# Designing an antibody Fv against translation initiation factor 1

The target is translation initiation factor 1 from *Pseudotaxus chienii*.

Target sequence: MNYITEEGVVTEALGNGLFYVRLDSGRYILVYVSGKMRYGRVRVDVGDKVKVQYSIYDQNRGRIIYRYRKLGEGDD

Starting Fv, numbered sequentially along each chain: VH: QVQLVQSGAEVKKTGSSVKVSCKASGYTFSNLSFHWVRQAPGQALEWMGHFVPNFGVTKYNDKFKGRVTLTVDRSMSTAYMELSSLRSEDTAMYYCKTSILDFDYWGQGTMVTVSS VL: DIVMTQSPDSLAVSLGERATINCKSSQSLSFVGDGYSYLTWYQQKPGQPPKLLIYWAPHRASGVPDRFSGSGSGTDFTLTISSLQAEDVAVYYCQNFDDDHLTFGQGTKVEIK

Predicted structure:
């Protein structure tokens, strides 16, 4: 109940699995890729549309829990 | 550039209250979360609590529960920490801080001296 | 509540030598149990607010020299200064922020031997 899921776009890769995301609300958040996605070997790149989960008590940090497919991805 | 500017030093008597202000500039105020941290002379850093204006939520260190009140004034872009029923062991430097991404911003500190 | 315990309380190291500071948490540090640590390291010099060194170990904050490195996971974390410089004399704090609480270690004073 204390977690928010919000969509956004990856704006920067920091290395070591860390990223900046610009949330659809316009603010920026520091994130890592969730363990479930790491286990599934889902790659995240700058420009990807993602879902971010964060706590209402810490709006500066969160994790990516989903990556949307890019336009045309998977048409090959 | 984000900047946090705190109110000036205070000298208080035991049993009274103090209210420290922290004026923020250089960023959208509601997107800043404010932590209050104190440090008695020669002692470790001690977290007092935080306020998240965007969601209107507050959390306090249980050590201070009932004596600390954190508020904000959005029109003044200012966060406040009020500590009541002051004791001599409350003598400390009081800091406000916020984080944006991987950057930290600290106020300059407010010395509060409590004497009988 | 998570307790952060640093060791040692003070440390004297010769210039150019390695300084090692340990931080132990009373519980595993992870966001939503995901195995990713929210551990932070601060440097504080006299009369100054703390300065961010390491966030989400092992990531160094901008402008922090390469001689500073963070490592560890779970409950055991380390800050290493590979070659101590005179300007590194300070008190070092580890810090955790779990879902809603921020906790500091008690500090480790680093001095030149």
């Amino acid at each position: 109940m204390n977690y928010i899921t919000e969509e956004g776009v990856v704006t920067e890769a920091l290395g070591n699995g860390l990223f900046y995301v610009r949330l659809d609300s316009g603010r920026y958040i520091l994130v890592y890729v969730s363990g479930k996605m790491r286990y599934g070997r889902v790659r995240v790149d700058v420009g990807d549309k993602v879902k971010v989960q964060y706590s209402i008590y810490d709006q500066n940090r969160g994790r990516i829990i989903y990556r949307y497919r890019k336009l045309g991805e998977g048409d090959d | 550039q984000v900047q946090l500017v705190q109110s000036g030093a205070e000298v208080k008597k035991t049993g009274s209250s103090v209210k420290v202000s922290c004026k923020a500039s250089g960023y959208t105020f509601s997107n800043l979360s404010f932590h209050w941290v104190r440090q008695a002379p020669g002692q470790a850093l001690e977290w007092m609590g935080h306020f998240v204006p965007n969601f209107g939520v507050t959390k306090y260190n249980d050590k201070f529960k009932g004596r600390v009140t954190l508020t904000v004034d959005r029109s003044m872009s200012t966060a406040y920490m009020e500590l009541s029923s002051l004791r001599s062991e409350d003598t400390a430097m009081y800091y406000c801080k916020t984080s944006i991404l991987d950057f930290d911003y600290w106020g300059q500190g407010t010395m509060v001296t409590v004497s009988s | 509540d998570i307790v952060m315990t640093q060791s040692p309380d003070s440390l004297a190291v010769s210039l150019g030598e390695r300084a090692t500071i340990n931080c132990k948490s009373s519980q595993s540090l992870s966001f939503v149990g995901d195995g990713y640590s929210y551990l932070t390291w601060y440097q504080q010099k006299p009369g100054q607010p703390p300065k961010l060194l390491i966030y989400w170990a092992p990531h160094r904050a901008s402008g922090v020299p390469d001689r500073f490195s963070g490592s560890g996971s779970g409950t055991d974390f380390t800050l290493t200064i590979s070659s101590l410089q005179a300007e590194d004399v300070a008190v070092y704090y580890c810090q955790n922020f779990d879902d809603d609480h921020l906790t500091f270690g008690q500090g480790t004073k680093v001095e030149i031997k």

All structures and outcomes described here are computed predictions, and none has been measured in an experiment.

## 1. Heavy Val52→Leu

Heavy Val52, in CDR-H2, packs against target Tyr57 and Gln59. With leucine in its place, predicted binding is weaker than for the starting design.

Leucine also reaches target Asp58, but heavy His50 loses its hydrogen bond to the backbone of target Tyr57. The longer side chain probably crowds this loop, so valine stays.

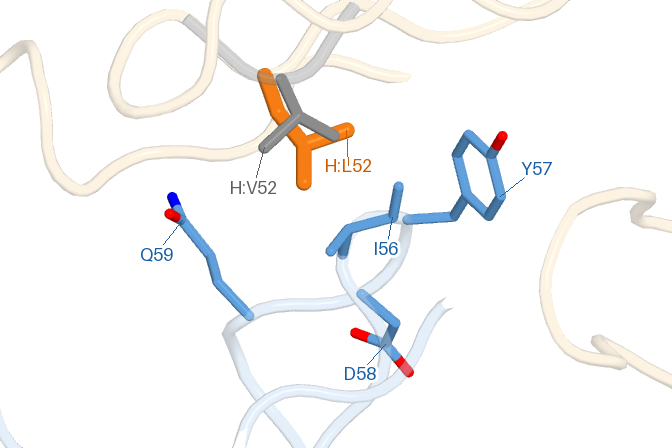
Heavy Val52→Leu beside target Tyr57, Asp58 and Gln59, with the old side chain gray, the new one orange and target residues blue. Throughout, dashed lines are the polar contacts of just the one model drawn; the description keeps to bonds found in a majority of the models.

## 2. Light Asp34→Phe

In CDR-L1, light Asp34 forms a salt bridge with target Arg63 and hydrogen bonds to Tyr32 and the Gly35 backbone. Changing it to phenylalanine is computed to be unfavorable.

The ring lies against target Gly17, Tyr32 and Val33, and a backbone hydrogen bond to Arg38 survives. The side chain's polar bonds vanish, however, and light Val32 and Tyr38 lose their contacts. A bulky ring seems to suit this basic patch poorly. Aspartate remains.

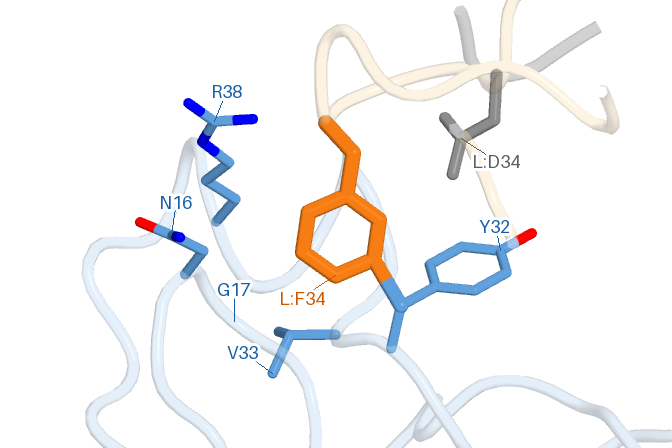
Light Asp34→Phe near target Gly17, Tyr32, Val33 and Arg38, with the old binder overlaid on the new pose.

## 3. Heavy Asn31→Trp

Heavy Asn31, in CDR-H1, rests on target Arg27 while its backbone hydrogen-bonds to Gln59. Tryptophan here gives stronger predicted binding, and this variant becomes the working design.

Trp31 keeps those interactions and extends over target Gly26. Glycine leaves room for a broad indole, and arginine is a good partner for aromatic rings, which may explain the gain. It comes even though light Asp34 loses its hydrogen bond to target Tyr32 and light Val32 loses its packing.

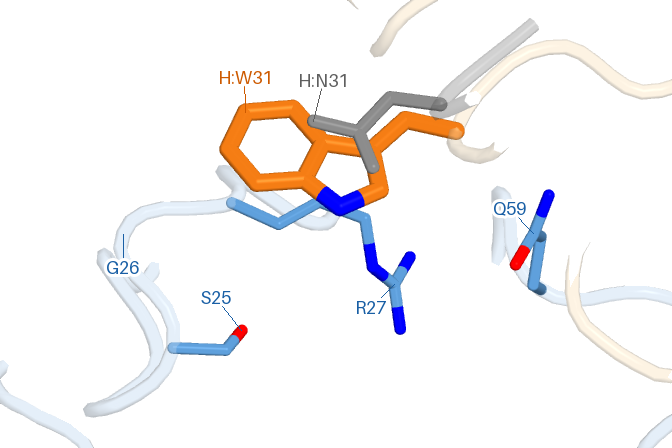
Heavy Asn31→Trp with target Ser25, Gly26, Arg27 and Gln59.

## 4. Heavy Val57→Phe, Leu101→Trp and Asp102→Val; light Asp98→Glu

Heavy Val57 touches target Ile56 and Tyr57. In CDR-H3, heavy Leu101 sits against target Tyr20, Tyr28, Ile29 and Leu30, and heavy Asp102 hydrogen-bonds to Tyr20. Light Asp98 grazes target Arg61.

Together the changes are computed to be strongly unfavorable and are dropped. No reliable bound arrangement emerges, so contacts cannot explain the result, though crowding by the larger rings is plausible.

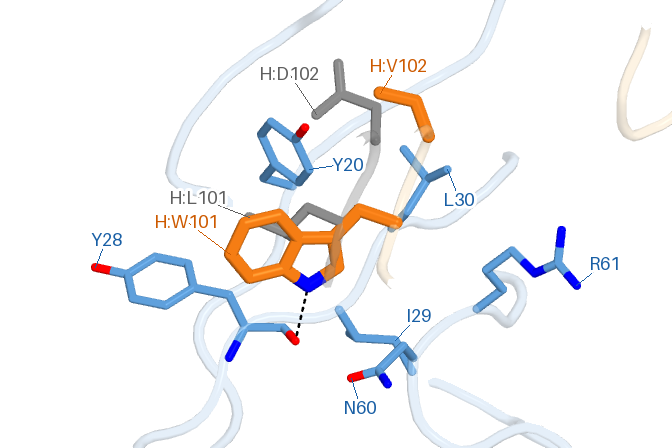
Heavy Leu101→Trp and Asp102→Val, shown with target Tyr20, Tyr28, Ile29 and Leu30.

## 5. Heavy Phe55→Tyr

The ring of heavy Phe55, in CDR-H2, lies on target Ile4, Tyr54 and Ile56. Tyrosine leaves predicted binding about the same, and the working design keeps phenylalanine.

The packing persists, and a hydrogen bond to target Tyr54 appears. That bond may only repay the cost of taking the hydroxyl out of water.

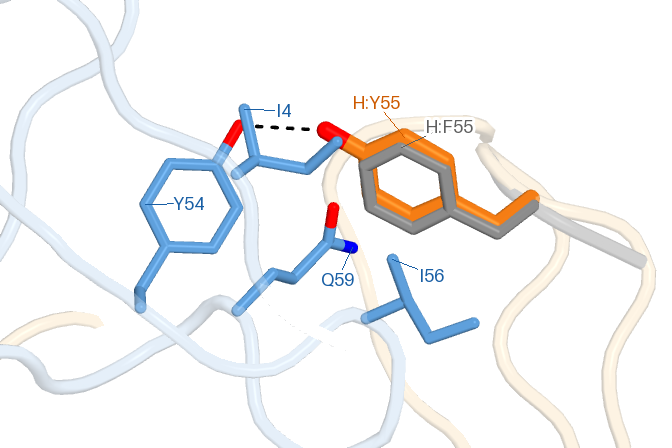
Heavy Phe55→Tyr among target Ile4, Tyr54, Ile56 and Gln59.

## 6. Heavy Asp102→Ser

Heavy Asp102 both packs against target Tyr20 and hydrogen-bonds to it. Shortening it to serine weakens predicted binding, so aspartate is retained.

Serine keeps the hydrogen bond but not the packing, and light Phe97 loses its backbone bond to target Arg61. A carboxylate is likely a better partner for the tyrosine hydroxyl than a neutral serine is.

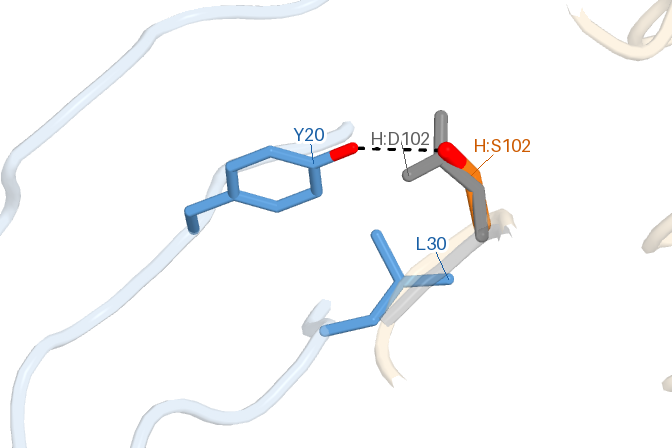
Heavy Asp102→Ser near target Tyr20 and Leu30.

## 7. Heavy Trp31→Glu, Asp102→Phe and Phe103→Val; light Tyr55→Phe

Heavy Trp31 covers target Gly26 and Arg27, heavy Asp102 bonds to target Tyr20, and heavy Phe103 brushes that same tyrosine. Light Tyr55, a framework residue, touches target Leu18 and Leu30. Predicted binding is much weaker for this variant, which is set aside.

Heavy Glu31 retains only target Arg27, heavy Phe102 packs without a hydrogen bond, and heavy Val103 makes no lasting contact. Light Phe55 loses target Leu18. These losses may add up, but their shares cannot be separated.

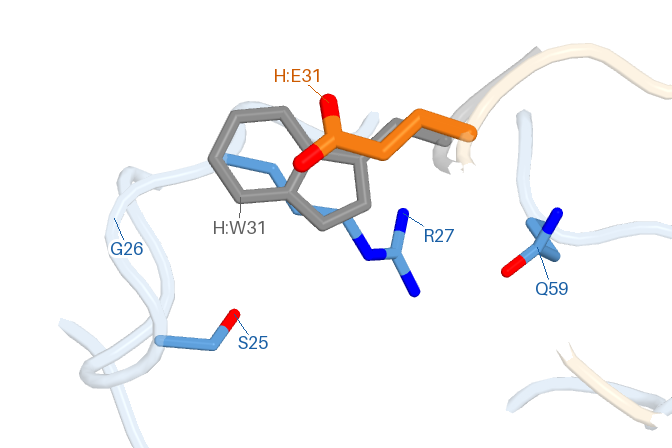
Heavy Trp31→Glu beside target Gly26, Arg27 and Gln59.

## 8. Heavy Trp31→Asp and Lys59→Trp; light Gly33→Asp and Phe97→His

Besides the indole over target Gly26 and Arg27, this variant replaces heavy Lys59, which leans on target Tyr57, and light Gly33, which grazes target Arg63. Light Phe97, in CDR-L3, packs on target Asp58 and Arg61. The combination is computed to be highly unfavorable and is not kept.

Heavy Asp31 misses target Gly26, and light His97 loses target Asp58 and the backbone bond to Arg61. Heavy Trp59 finds no new partner, while light Asp33 only skims the target. Lost aromatic packing may contribute.

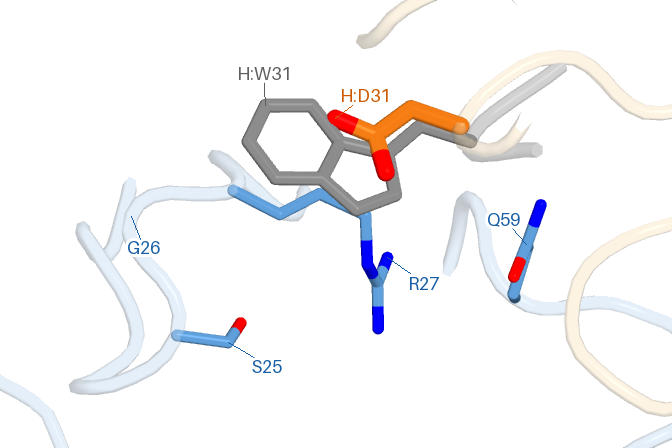
Heavy Trp31→Asp with target Gly26, Arg27 and Gln59.

## 9. Light Tyr36→Ile

In the working design, light Tyr36 of CDR-L1 packs against target Tyr32. Isoleucine is computed to be roughly neutral, and tyrosine stays.

Light Ile36 touches the same residue, suggesting that in this setting a nonpolar side chain can serve without a ring or hydroxyl.

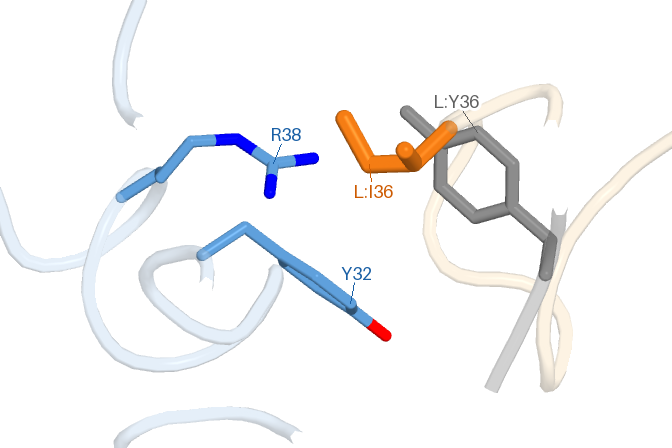
Light Tyr36→Ile near target Tyr32 and Arg38, with the old binder superimposed on the new pose.

## 10. Heavy Trp31→Ser and Asn54→Gln; light His59→Arg and Asp98→Asn

Heavy Trp31 spans target Gly26 and Arg27, and heavy Asn54 hydrogen-bonds to target Gln59. Light His59, in CDR-L2, meets target Asn16 and Leu18, while light Asp98 lies at the edge of target Arg61. The variant has far weaker predicted binding and is discarded.

Light Arg59 trades target Asn16 for packing and a backbone hydrogen bond at Leu14. Heavy Ser31 loses target Gly26, heavy Gln54 loses the hydrogen bond, and light Asn98 has no steady partner. The new bond apparently cannot offset the losses.

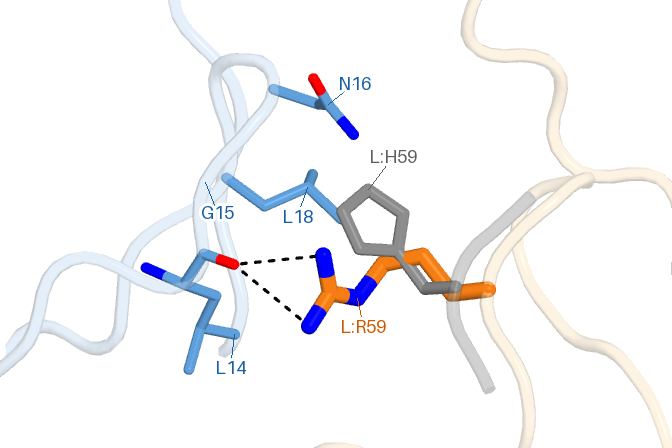
Light His59→Arg beside target Leu14, Gly15, Asn16 and Leu18.

## 11. Heavy Phe55→Ser

This change removes the ring that heavy Phe55 lays over target Ile4, Tyr54 and Ile56. It is computed to be unfavorable, and phenylalanine stays.

Serine hydrogen-bonds to the backbone of target Ile56 but gives up the packing. Since tyrosine is tolerated here, covering the hydrophobic patch probably matters more than adding a polar bond.

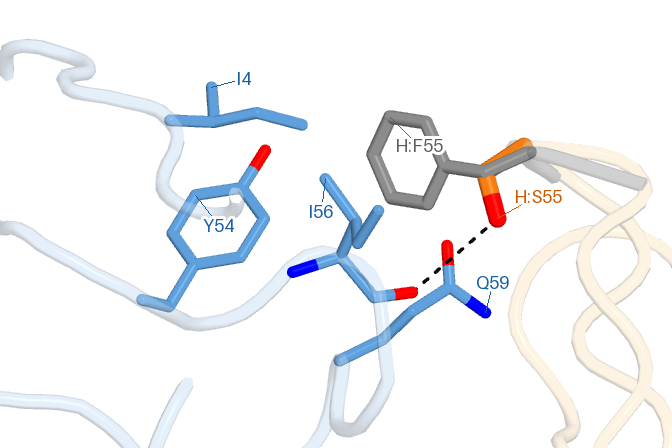
Heavy Phe55→Ser with target Ile4, Tyr54 and Ile56.

## 12. Heavy Tyr27→Phe and Ser33→Asp; light Tyr36→Arg and Asp98→Ser

Heavy Ser33 hydrogen-bonds to target Gln59, and light Tyr36 rests on target Tyr32. Heavy Tyr27 and light Asp98 only brush target Tyr28 and Arg61, respectively. Predicted binding becomes much weaker, so the working design stands.

The complex cannot be modelled with confidence, leaving the cause open. Repulsion is one possibility, with heavy Asp33 near target Asp58 and light Arg36 near target Arg38.

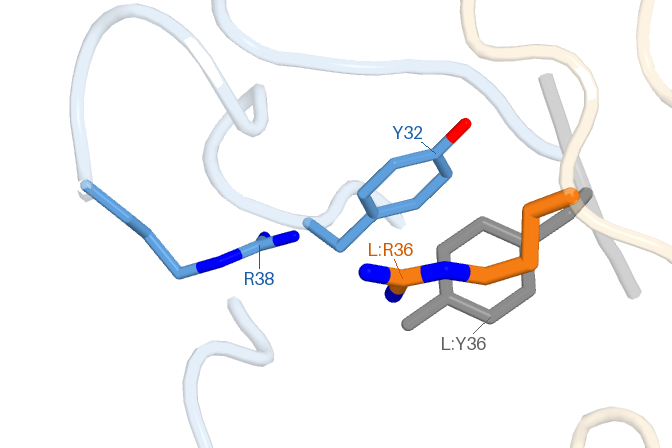
Light Tyr36→Arg, shown with target Tyr32 and Arg38.

## 13. Heavy His50→Tyr and Leu101→Trp; light Gly35→Leu and Tyr36→Met

Heavy His50 bonds to the backbone of target Tyr57, and heavy Leu101 occupies the patch around target Tyr20 and Leu30. Light Gly35 has no steady contact, and light Tyr36 touches target Tyr32. This set is computed to be very unfavorable and is left behind.

Heavy Trp101 keeps the packing and moves its hydrogen bonding from target Asn60 to the Tyr28 backbone. Light Leu35 reaches target Arg38, and light Met36 still meets target Tyr32. However, heavy Tyr50 packs without the hydrogen bond, and heavy Ser33 and Val52 lose target Gln59. The added bulk may shift the heavy-chain loops, despite new backbone bonds nearby.

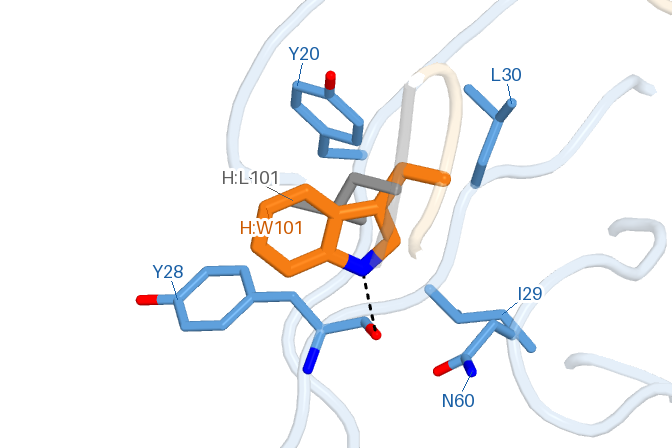
Heavy Leu101→Trp among target Tyr20, Tyr28, Ile29, Leu30 and Asn60.

## 14. Heavy Trp31→Glu; light Gly35→Tyr, Pro58→His and His59→Met

Heavy Trp31 lies over target Gly26 and Arg27, and light His59 against target Asn16 and Leu18. Light Gly35 and Pro58 make no consistent contact. With all four replaced, predicted binding is far weaker, and none is adopted.

Heavy Glu31 loses target Gly26, light Met59 loses target Asn16, and the new rings find almost nothing to touch. Glutamate forms no salt bridge with target Arg27, so opposite charge seems a poor substitute for the indole, although the accompanying changes cloud that inference.

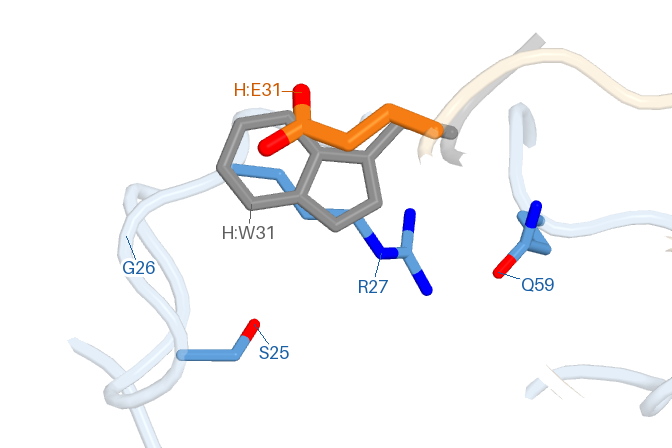
Heavy Trp31→Glu near target Ser25, Gly26, Arg27 and Gln59.

## 15. Heavy Tyr27→Asp, Asn54→Gly and Leu101→Tyr; light Asp34→Tyr

Heavy Tyr27 grazes target Tyr28, heavy Asn54 bonds to target Gln59, and heavy Leu101 packs from target Tyr28 through Leu30. Light Asp34 by now only skims target Tyr32 and Arg63. The variant is computed to be strongly unfavorable and goes no further.

No dependable pose is available to show why. Rings at heavy 101 and light 34 have accompanied weaker predictions before, but neither is isolated here.

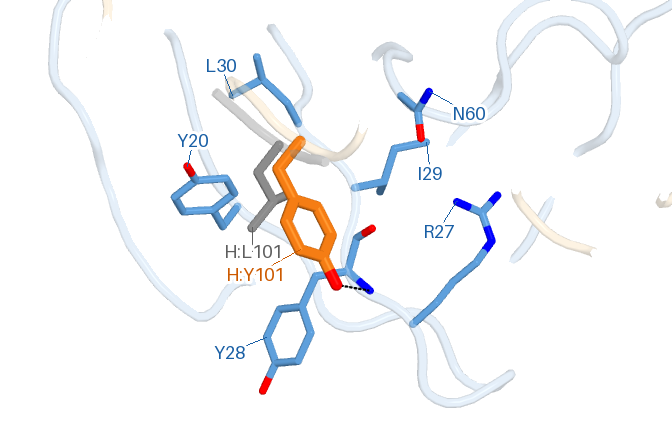
Heavy Leu101→Tyr, shown with target Tyr20, Tyr28, Ile29 and Leu30.

## 16. Heavy Ser33→Asn, Phe55→Tyr and Ser99→Thr; light Tyr38→Phe

Heavy Ser33 bonds to target Gln59, heavy Phe55 covers target Ile4, Tyr54 and Ile56, and heavy Ser99 brushes target Asn60. Light Tyr38 has no steady partner in the working design. Predicted binding is stronger, and all four changes are carried forward.

Heavy Asn33 hydrogen-bonds to both target Asp58 and Gln59, and light Phe38 packs against target Tyr32 and Arg61. Heavy Tyr55 again bonds to target Tyr54, while heavy Thr99 stays marginal. Because Tyr55 alone is neutral, the amide and the phenyl ring are plausible contributors, though neither is tested separately.

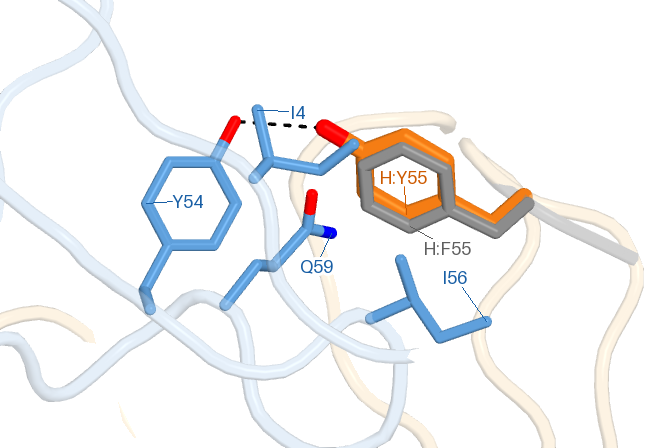
Heavy Phe55→Tyr beside target Ile4, Tyr54, Ile56 and Gln59.

## What the target asks of a binder

The best design is variant 16, with a confidently modelled interface and stronger predicted binding than the start. It carries heavy Asn31→Trp, Ser33→Asn, Phe55→Tyr and Ser99→Thr, plus light Tyr38→Phe.

Final sequence: VH: QVQLVQSGAEVKKTGSSVKVSCKASGYTFSWLNFHWVRQAPGQALEWMGHFVPNYGVTKYNDKFKGRVTLTVDRSMSTAYMELSSLRSEDTAMYYCKTTILDFDYWGQGTMVTVSS VL: DIVMTQSPDSLAVSLGERATINCKSSQSLSFVGDGYSFLTWYQQKPGQPPKLLIYWAPHRASGVPDRFSGSGSGTDFTLTISSLQAEDVAVYYCQNFDDDHLTFGQGTKVEIK

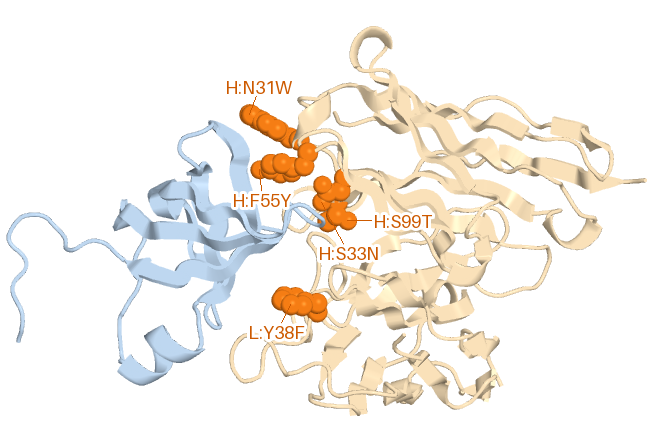
The final complex, with the target pale blue, the binder pale orange and side chains that differ from the start as orange spheres.

The predictions favor tryptophan at heavy 31 over target Gly26 and Arg27, and phenylalanine or tyrosine at heavy 55 over target Ile4, Tyr54 and Ile56. They also favor a compact valine at heavy 52 and aspartate at heavy 102 and light 34.

Other positions are supported by the modelled contacts rather than by isolated changes. Heavy Asn33, His50 and Asn54 supply hydrogen bonds to the target loop from Tyr57 to Gln59, and heavy Leu101 fits against target Tyr20 and Tyr28 through Leu30. Light Phe38, Tyr55, Trp56 and Phe97 bring rings to the surface around target Leu18, Leu30, Tyr32, Asp58 and Arg61, and light Asp99 pairs with that arginine.

The predictions argue against lengthening heavy 52, removing the ring at heavy 55, or trading light Asp34 for a bulky ring. More tentatively, since the evidence comes from combined changes, they disfavor large aromatics at heavy 101 and small or acidic residues at heavy 31.